A binder for this site on FlgB, a rod protein of the bacterial flagellum, faces a mixed chemical problem. The target's helices present leucines, valines and isoleucines among tyrosines and charged side chains. A partner has to cover the oily groups without stranding a charge away from water.

The target sequence is: MASDMQIISYLEAGIKTESARQTAIASNIANLNTPGYKRVEVKFNEVLADKIGSDKDLESGDEGIELFSPMDTQPRDDGNDVSLDNEVGEMVENSLKHKTYTRILAMKYRQIDLATNFNK

The starting binder, a 72-residue miniprotein, is: DPDEEDDERRFRKWLKILKKKFKELANKLDGLADEEVKEVLRDVYEEFKDPLLKLLKRRKRDEDDDDEDDDH

The two are predicted to dock like this:
């Protein structure tokens, strides 16, 4: 089972990754009508792998945070490939993960604080 | 009305995505599986699910009031 320090490290890395994803999603939506714009995503698996030391598969890339273009929508005549429906789905996932990680992290800090107060 | 049908389709799509991602997240956090973590997961799920269910129930009331609510 993971230790509390490993859990906190996982949650902090996850929050940072989801914050970066939130920015990417906002940028995609802000550029919905920008000619030539290609939507971007952030791969959070590589950040979590670095923090936890877990094995990486080949699909995750190598060492850093990577931006990639999924090419899962048909580009328009101006080359823009942002789909609002796709970005909303990404936003749901991002919001769920970010809120969950943040609240669990806050809970873990409260548990540490209670243990410290018990020793007073 | 086409706008209402598009909204219902989107809400159902969002609910399906929410359930899938919540299940994946709960499985990922199973190693943390103390009671307080499970409570956080439940609370977050309800905060996302309740607005979607209210919107779907409003549309269902407009077309088809179902008596199964009395059996819950």
């Amino acid at each position: 089972m993971a230790s509390d320090m490993q859990i906190i490290s996982y949650l902090e890395a996850g929050i940072k990754t989801e914050s970066a994803r939130q920015t990417a999603i906002a940028s995609n939506i802000a550029n919905l009508n920008t000619p030539g714009y290609k939507r971007v995503e952030v791969k959070f698996n590589e950040v979590l792998a670095d923090k936890i030391g877990s094995d990486k598969d080949l699909e995750s890339g190598d060492e850093g945070i990577e931006l990639f273009s999924p090419m899962d929508t048909q580009p328009r005549d101006d080359g823009n490939d942002v789909s609002l429906d796709n970005e909303v789905g990404e936003m749901v996932e991002n919001s769920l993960k970010h809120k969950t990680y943040t609240r669990i992290l806050a809970m873990k800090y409260r548990q540490i604080d209670l243990a410290t107060n018990f020793n007073k | 009305d086409p706008d209402e049908e598009d909204d219902e389709r989107r809400f159902r799509k969002w609910l399906k995505i929410l359930k899938k991602k919540f299940k994946e997240l709960a499985n990922k956090l199973d190693g943390l599986a103390d009671e307080e973590v499970k409570e956080v997961l439940r609370d977050v799920y309800e905060e996302f699910k309740d607005p979607l269910l209210k919107l779907l129930k409003r549309r269902k009331r407009d077309e088809d009031d179902d008596d199964e609510d009395d059996d819950h």

All structures and outcomes here come from a computational model, so they are plausible predictions that no experiment has checked.

The binder meets FlgB with two helices and the loop between them. Each trial makes one or more replacements in the parent sequence, meaning the best design so far, and is judged against it.

## Trial 1: L25T and E36Y

The binder is altered by L25T and E36Y, and its predicted grip on the target loosens. In the parent, Leu25 in the first helix rests against the target's Thr100 and Tyr101, while Glu36 in the second touches Met107 and hydrogen-bonds to Gln111. The model cannot place the variant reliably, and either replacement could be responsible.

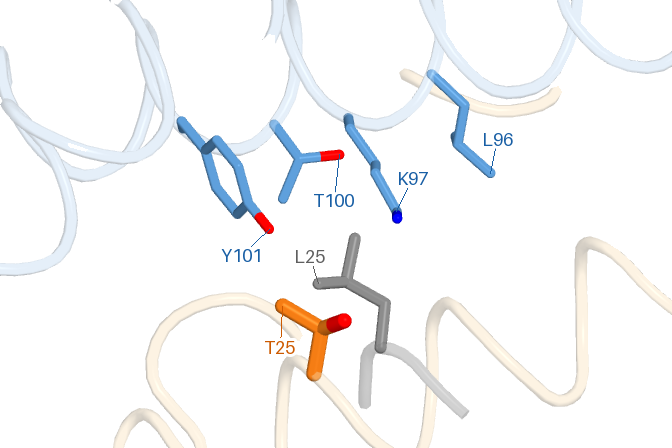
L25T near the target's Leu96, Lys97, Thr100 and Tyr101, with the old side chain gray, the new one orange and target residues blue. Only one of the repeated predictions is pictured each time, with dashes for its possible hydrogen bonds; the discussion ignores those that don't recur across predictions.

## Trial 2: L41V

Due to L41V, the modelled interaction is undermined. Leu41, in the binder's second helix, only grazes the target's Thr100, yet valine leaves the binding arrangement uncertain. Being shorter and less suited to a helix, valine may support this part of the binder poorly.

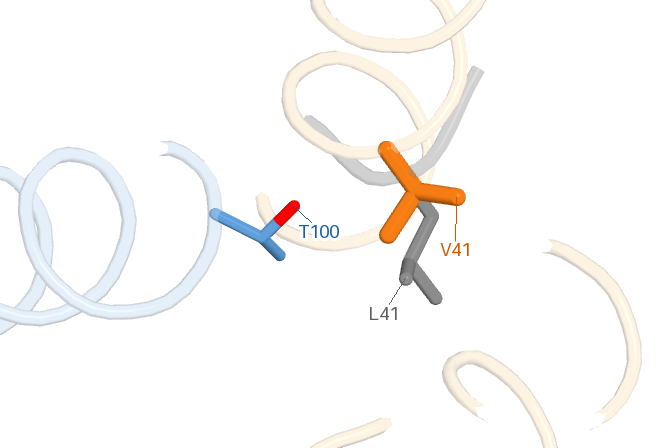
L41V beside the target's Thr100.

## Trial 3: F22I

Carrying F22I, the binder is expected to attach less firmly. Phe22 in the first helix just brushes the target's Leu96, and no dependable complex emerges with isoleucine. So light a contact hardly explains the loss; the ring may help brace the binder itself.

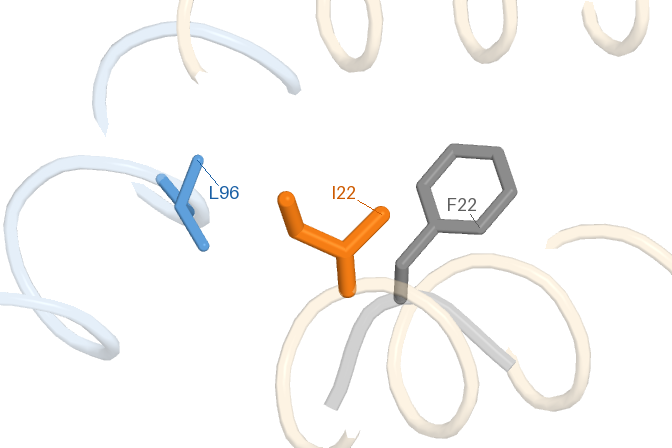
F22I beside the target's Leu96.

## Trial 4: L25I, D34Y and E47Q

The replacements L25I, D34Y and E47Q loosen the computed grip. They reshape the side chain against the target's Thr100 and Tyr101 and remove charges that form salt bridges, from the binder's loop to Lys108 and from its second helix to Lys99 and Arg103. The variant has no clear placement, and the three effects cannot be separated.

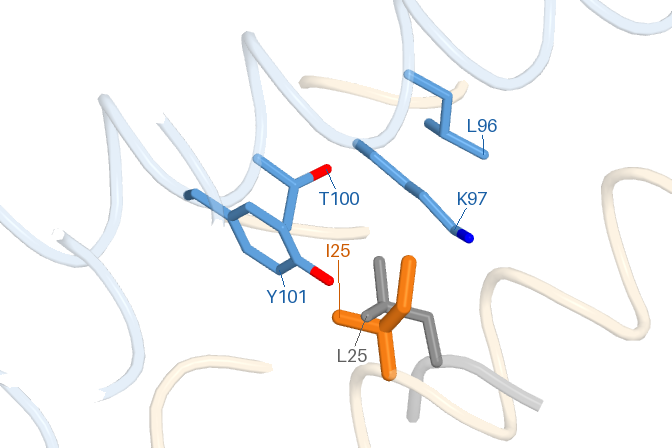
L25I among the target's Leu96, Lys97, Thr100 and Tyr101.

## Trial 5: L29Y and G31V

With L29Y and G31V, the predicted interaction is undermined. Late in the binder's first helix, Leu29 lightly touches the target's Tyr10, Thr100 and Ile104, and Gly31 skims Met1. Both replacements add bulk and one adds a hydroxyl, but with the complex unresolved, the cause stays open.

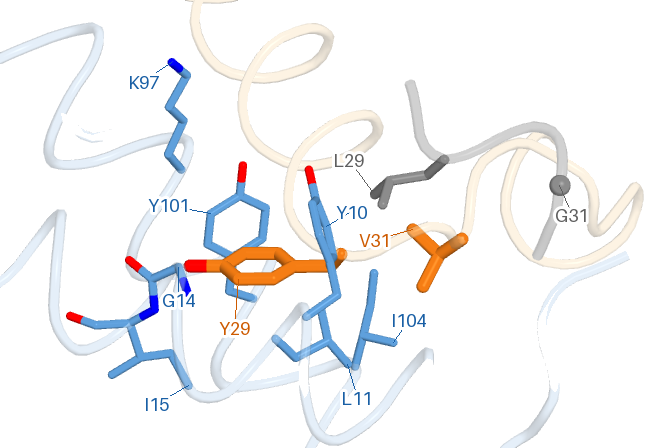
L29Y and G31V overlaid on the parent's pose, near target residues including Tyr10, Tyr101 and Ile104.

## Trial 6: L41Q

Carrying L41Q, the binder is predicted to attach less firmly. Glutamine puts a polar amide where leucine grazed the target's Thr100, and the model finds no convincing fit. Together with the valine result, this suggests that the position needs both leucine's shape and its nonpolar character.

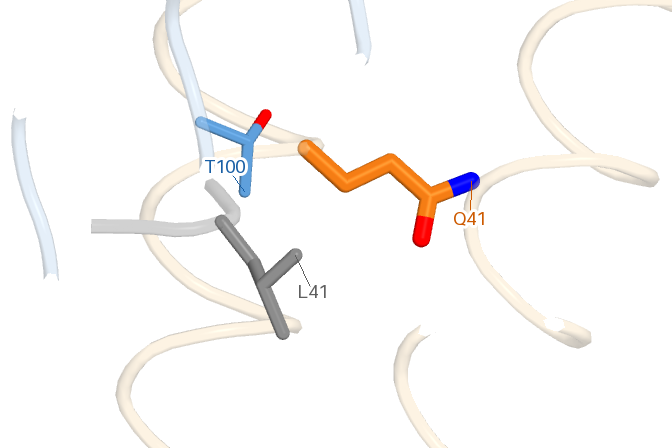
L41Q overlaid on the parent's pose, beside the target's Thr100.

## Trial 7: V44A

The binder is altered by V44A, and its modelled grip loosens. Val44 in the second helix lies against the target's Lys99 and Arg103, whose long carbon stems offer nonpolar surface. Alanine probably covers too little of it, though the variant's placement is too doubtful to confirm that.

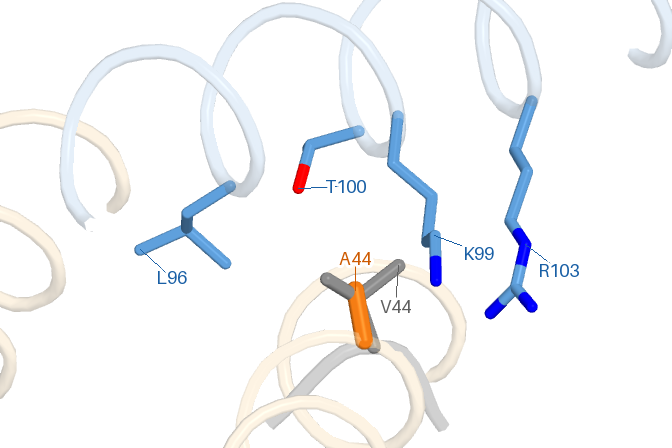
V44A near the target's Leu96, Lys99, Thr100 and Arg103.

## Trial 8: L32F

Due to L32F, the predicted interaction is reinforced. At the end of the binder's first helix, leucine touched the target's Ile7; phenylalanine keeps that contact and reaches Tyr10 too. The broad ring seems to cover this patch better. Elsewhere, the binder's Phe22 and Leu41 settle against the target's Leu96 and Thr100, respectively. This variant becomes the parent sequence.

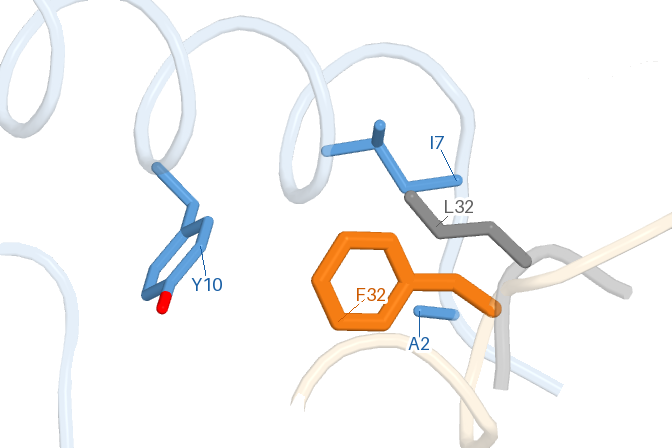
L32F beside the target's Ala2, Ile7 and Tyr10.

## Trial 9: V44L and F48S

Carrying V44L and F48S, the binder is expected to attach less firmly. Val44 meets the target's Lys99 and Arg103, and Phe48, a turn further on, covers Ser95, Leu96 and Lys99. The variant finds no settled position. Trading a large ring for serine is an obvious suspect, but the longer leucine may also contribute.

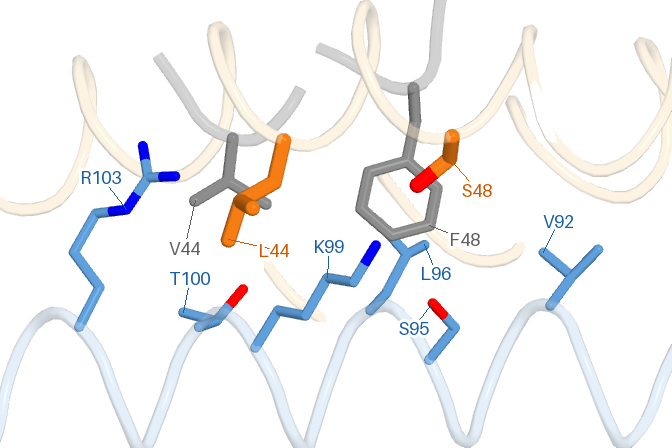
V44L and F48S near target residues including Ser95, Leu96, Lys99 and Arg103.

## Trial 10: E36D and V37A

The binder is altered by E36D and V37A, and its predicted grip tightens greatly. Both shorten side chains at the start of the second helix. Asp36 still touches the target's Met107 but lacks the hydrogen bond to Gln111, and Ala37 keeps valine's contact with Ile104. The binder's Phe22 eases off the target's Leu96, and its Asp34 nears the like-charged Asp4.

These contacts do not explain the gain. Smaller residues may let the helix seat better, but neither can be credited alone. Both enter the parent sequence.

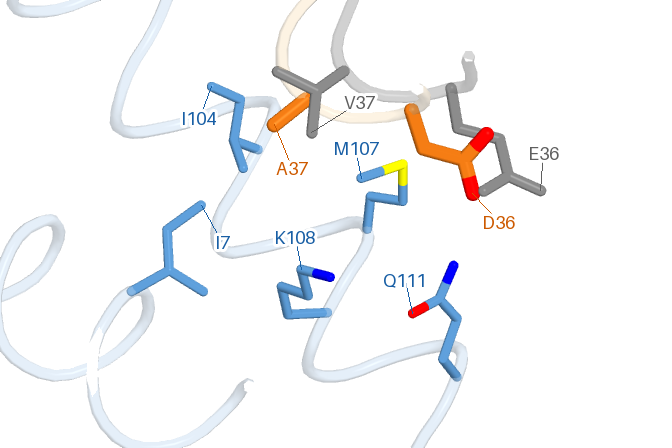
E36D and V37A near target residues including Ile104, Met107 and Gln111.

## Trial 11: Y45L

Due to Y45L, the computed interaction is severely undermined. Tyr45 in the binder's second helix makes only glancing contact with the target's Leu96, yet leucine leaves no trustworthy complex. As with Phe22, the ring may have a structural role that target contacts do not reveal.

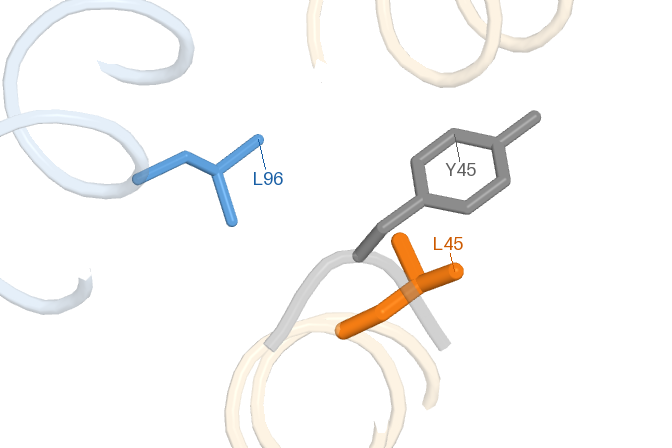
Y45L beside the target's Leu96.

## Trial 12: L25D

Carrying L25D, the binder is predicted to attach far less firmly. Leu25 now nestles among the target's Leu96, Lys97 and Tyr101, and the aspartate variant cannot be placed with confidence. Burying a charge here is probably costly. Threonine and isoleucine also fared badly, though alongside other replacements, so leucine's shape may matter too.

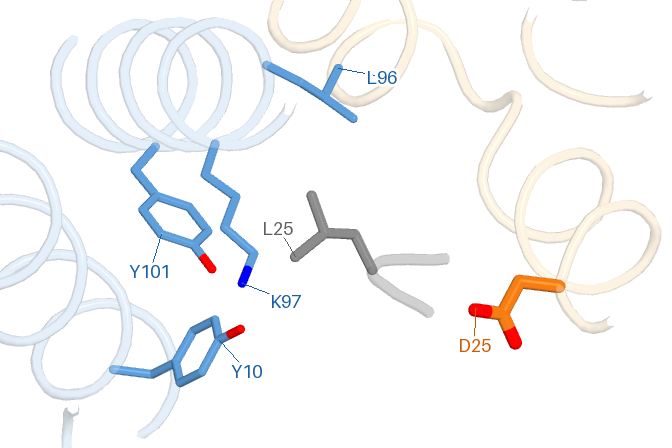
L25D overlaid on the parent's pose, near the target's Tyr10, Leu96, Lys97 and Tyr101.

## Trial 13: L18V and K28F

The binder is altered by L18V and K28F, and its modelled grip stays about as it was. In the first helix, Val18 largely withdraws from the target's Val92 and Leu96, while Phe28 leans on Tyr10 as lysine did. Both may be tolerated, or their effects may cancel. Neither is kept.

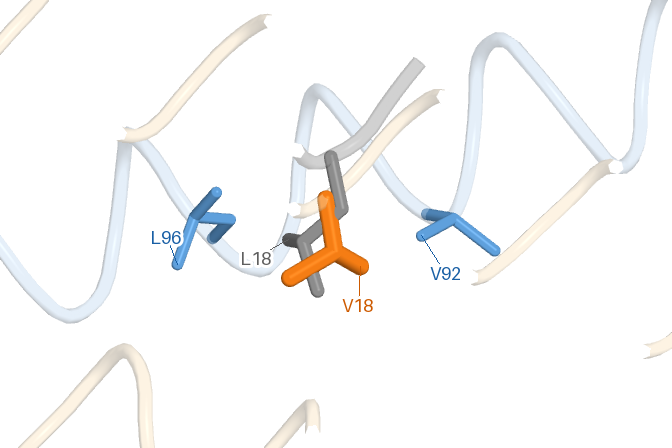
L18V beside the target's Val92 and Leu96.

## Trial 14: K21R

Due to K21R, the predicted interaction is badly undermined. Like lysine, this arginine in the first helix lies against the target's Glu93 and forms a salt bridge with it. The binder's Ile17 loses touch with the target's Val92, and its Asp34 moves away from Asp4. These shifts hardly account for so large a drop, though the bulkier arginine may fit awkwardly.

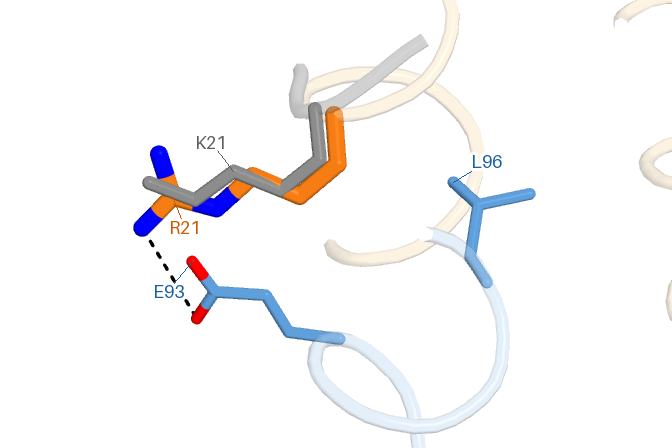
K21R beside the target's Glu93 and Leu96.

## Trial 15: K13R, F32R and A37F

Carrying K13R, F32R and A37F, the binder is expected to attach much less firmly. In the parent, Lys13 pairs with the target's Asp85, Phe32 covers Ala2, Gln6, Ile7 and Tyr10, and Ala37 sits against Ile104. The new arrangement is uncertain. A charge on that largely nonpolar patch and a ring in alanine's place are both plausible causes, neither tested alone.

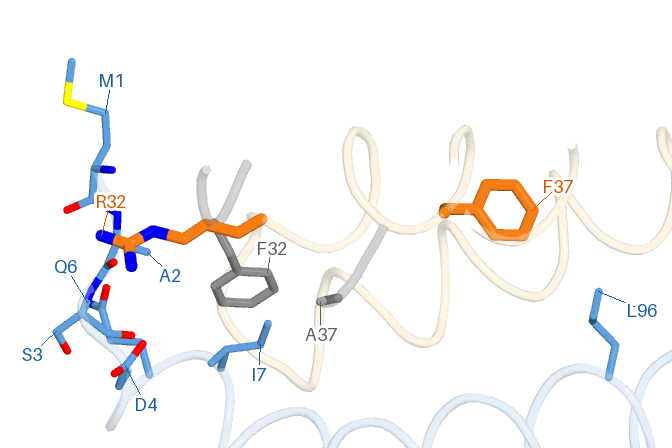
F32R and A37F overlaid on the parent's pose, near target residues including Ala2, Gln6 and Ile7.

## Trial 16: W14L and D34Y

The binder is altered by W14L and D34Y, and its computed grip loosens sharply. Trp14 in the first helix covers the target's Val88 and Val92. The loop's Asp34, although close to the target's Asp4, touches Ile7 and pairs with Lys108. The variant, which shrinks the first side chain and neutralizes the second, yields no reliable structure of the complex.

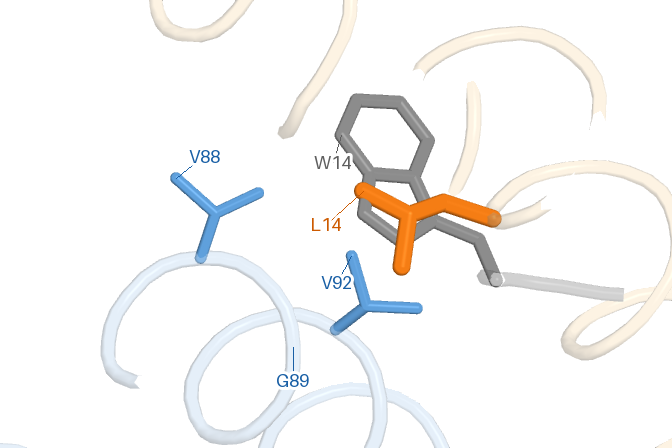
W14L near the target's Val88, Gly89 and Val92.

## Trial 17: W14L, K21T and K28E

Due to W14L, K21T and K28E, the predicted interaction is reinforced. Leu14 keeps the target's Val88 but lets go of Val92. Thr21 gives up the salt bridge to Glu93 and instead lies against Glu93, Leu96 and Lys97. Glu28 hydrogen-bonds to Tyr10 and Tyr101, a good chemical match between a carboxylate and tyrosine hydroxyls.

Elsewhere, the binder's Glu24 pairs with the target's Lys97 and its Val44 reaches Leu96, while its Ile17 and Val40 lose Val92 and Met107. No single replacement can claim the gain, and all three join the parent sequence. That W14L is tolerated here points to D34Y as the likelier problem in the previous trial.

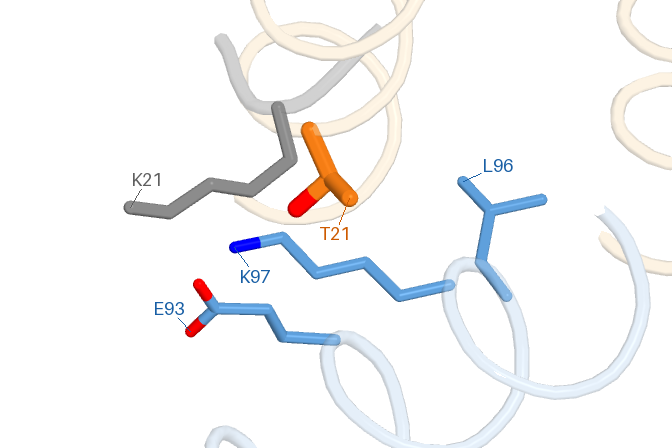
K21T among the target's Glu93, Leu96 and Lys97.

## Trial 18: L29F

Carrying L29F, the binder is predicted to attach about as firmly as before. The ring keeps leucine's contact with the target's Ile104 and adds Leu11 and Tyr101, while the binder's Val40 regains Met107. There seems to be room for a ring, but the extra contact brings no clear benefit, so leucine stays.

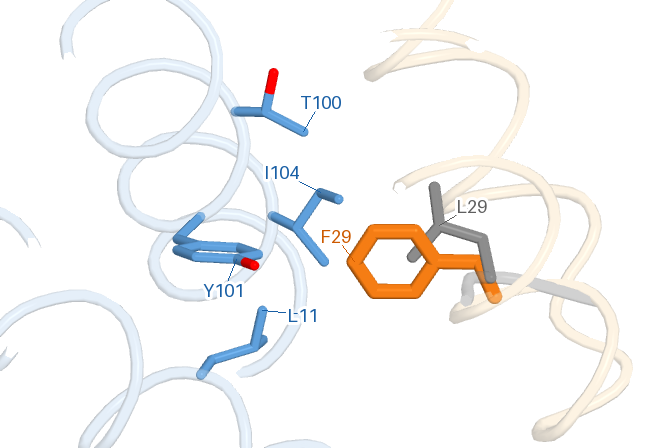
L29F among the target's Leu11, Thr100, Tyr101 and Ile104.

## Trial 19: K13Y, A26L and V40I

The binder is altered by K13Y, A26L and V40I, and its modelled grip is essentially unchanged. Tyr13 touches the target's Gly89, where lysine had no lasting contact, and position 26 remains without a steady partner. Ile40 adds Met107 to valine's contacts with Arg103 and Ile104. Again, more contact brings no clear gain, and none of these is kept.

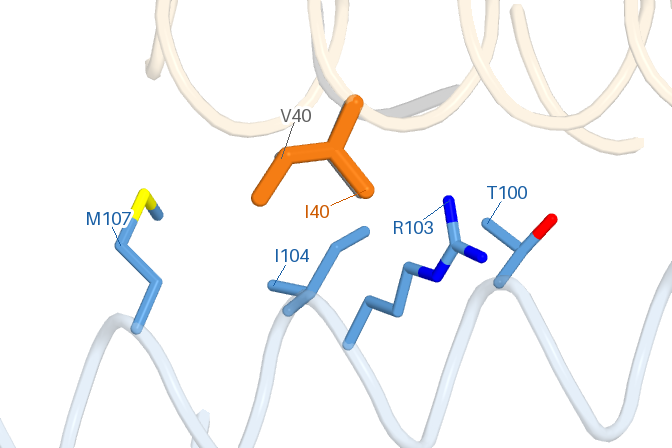
V40I near the target's Thr100, Arg103, Ile104 and Met107.

## What this target wants

The best design comes from trial 17 and carries W14L, K21T, K28E, L32F, E36D and V37A. It is predicted to bind far better than the starting design, with a confidently modelled interface.

Its sequence is: DPDEEDDERRFRKLLKILKKTFKELANELDGFADEDAKEVLRDVYEEFKDPLLKLLKRRKRDEDDDDEDDDH

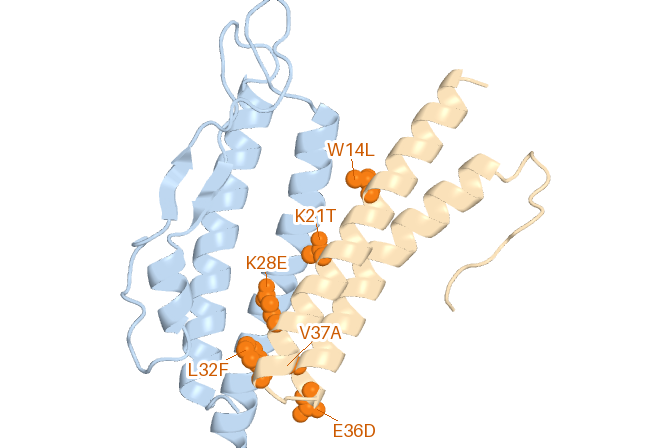
The final complex, with the target pale blue, the binder pale orange and side chains that differ from the start as orange spheres.

The predictions favor a nonpolar core. The binder's Leu25 lies against the target's Leu96, Lys97, Thr100 and Tyr101, flanked by Leu18, Leu41, Val44 and Phe48, and a phenylalanine at binder position 32 covers the target's Ile7 and Tyr10. Compact side chains at binder positions 21, 36 and 37 also appear favorable, although each arrived with other changes.

Around that core, the favored design matches the target's polar groups. The binder's Glu24, Asp34 and Glu47 meet the target's Lys97, Lys108 and the Lys99–Arg103 pair, respectively. Its Arg10 pairs with the target's Asp85, its Glu28 accepts hydrogen bonds from Tyr10 and Tyr101, and its Asp36 ends up hydrogen-bonded to Gln111.

In the binder, the predictions argue against aspartate at 25, arginine at 21, alanine at 44 and, less directly, tyrosine at 34. They also favor keeping Phe22, Leu41 and Tyr45, which seem to matter more than their modest contacts suggest. Extra bulk at 29 or 40 adds contacts without an evident predicted gain.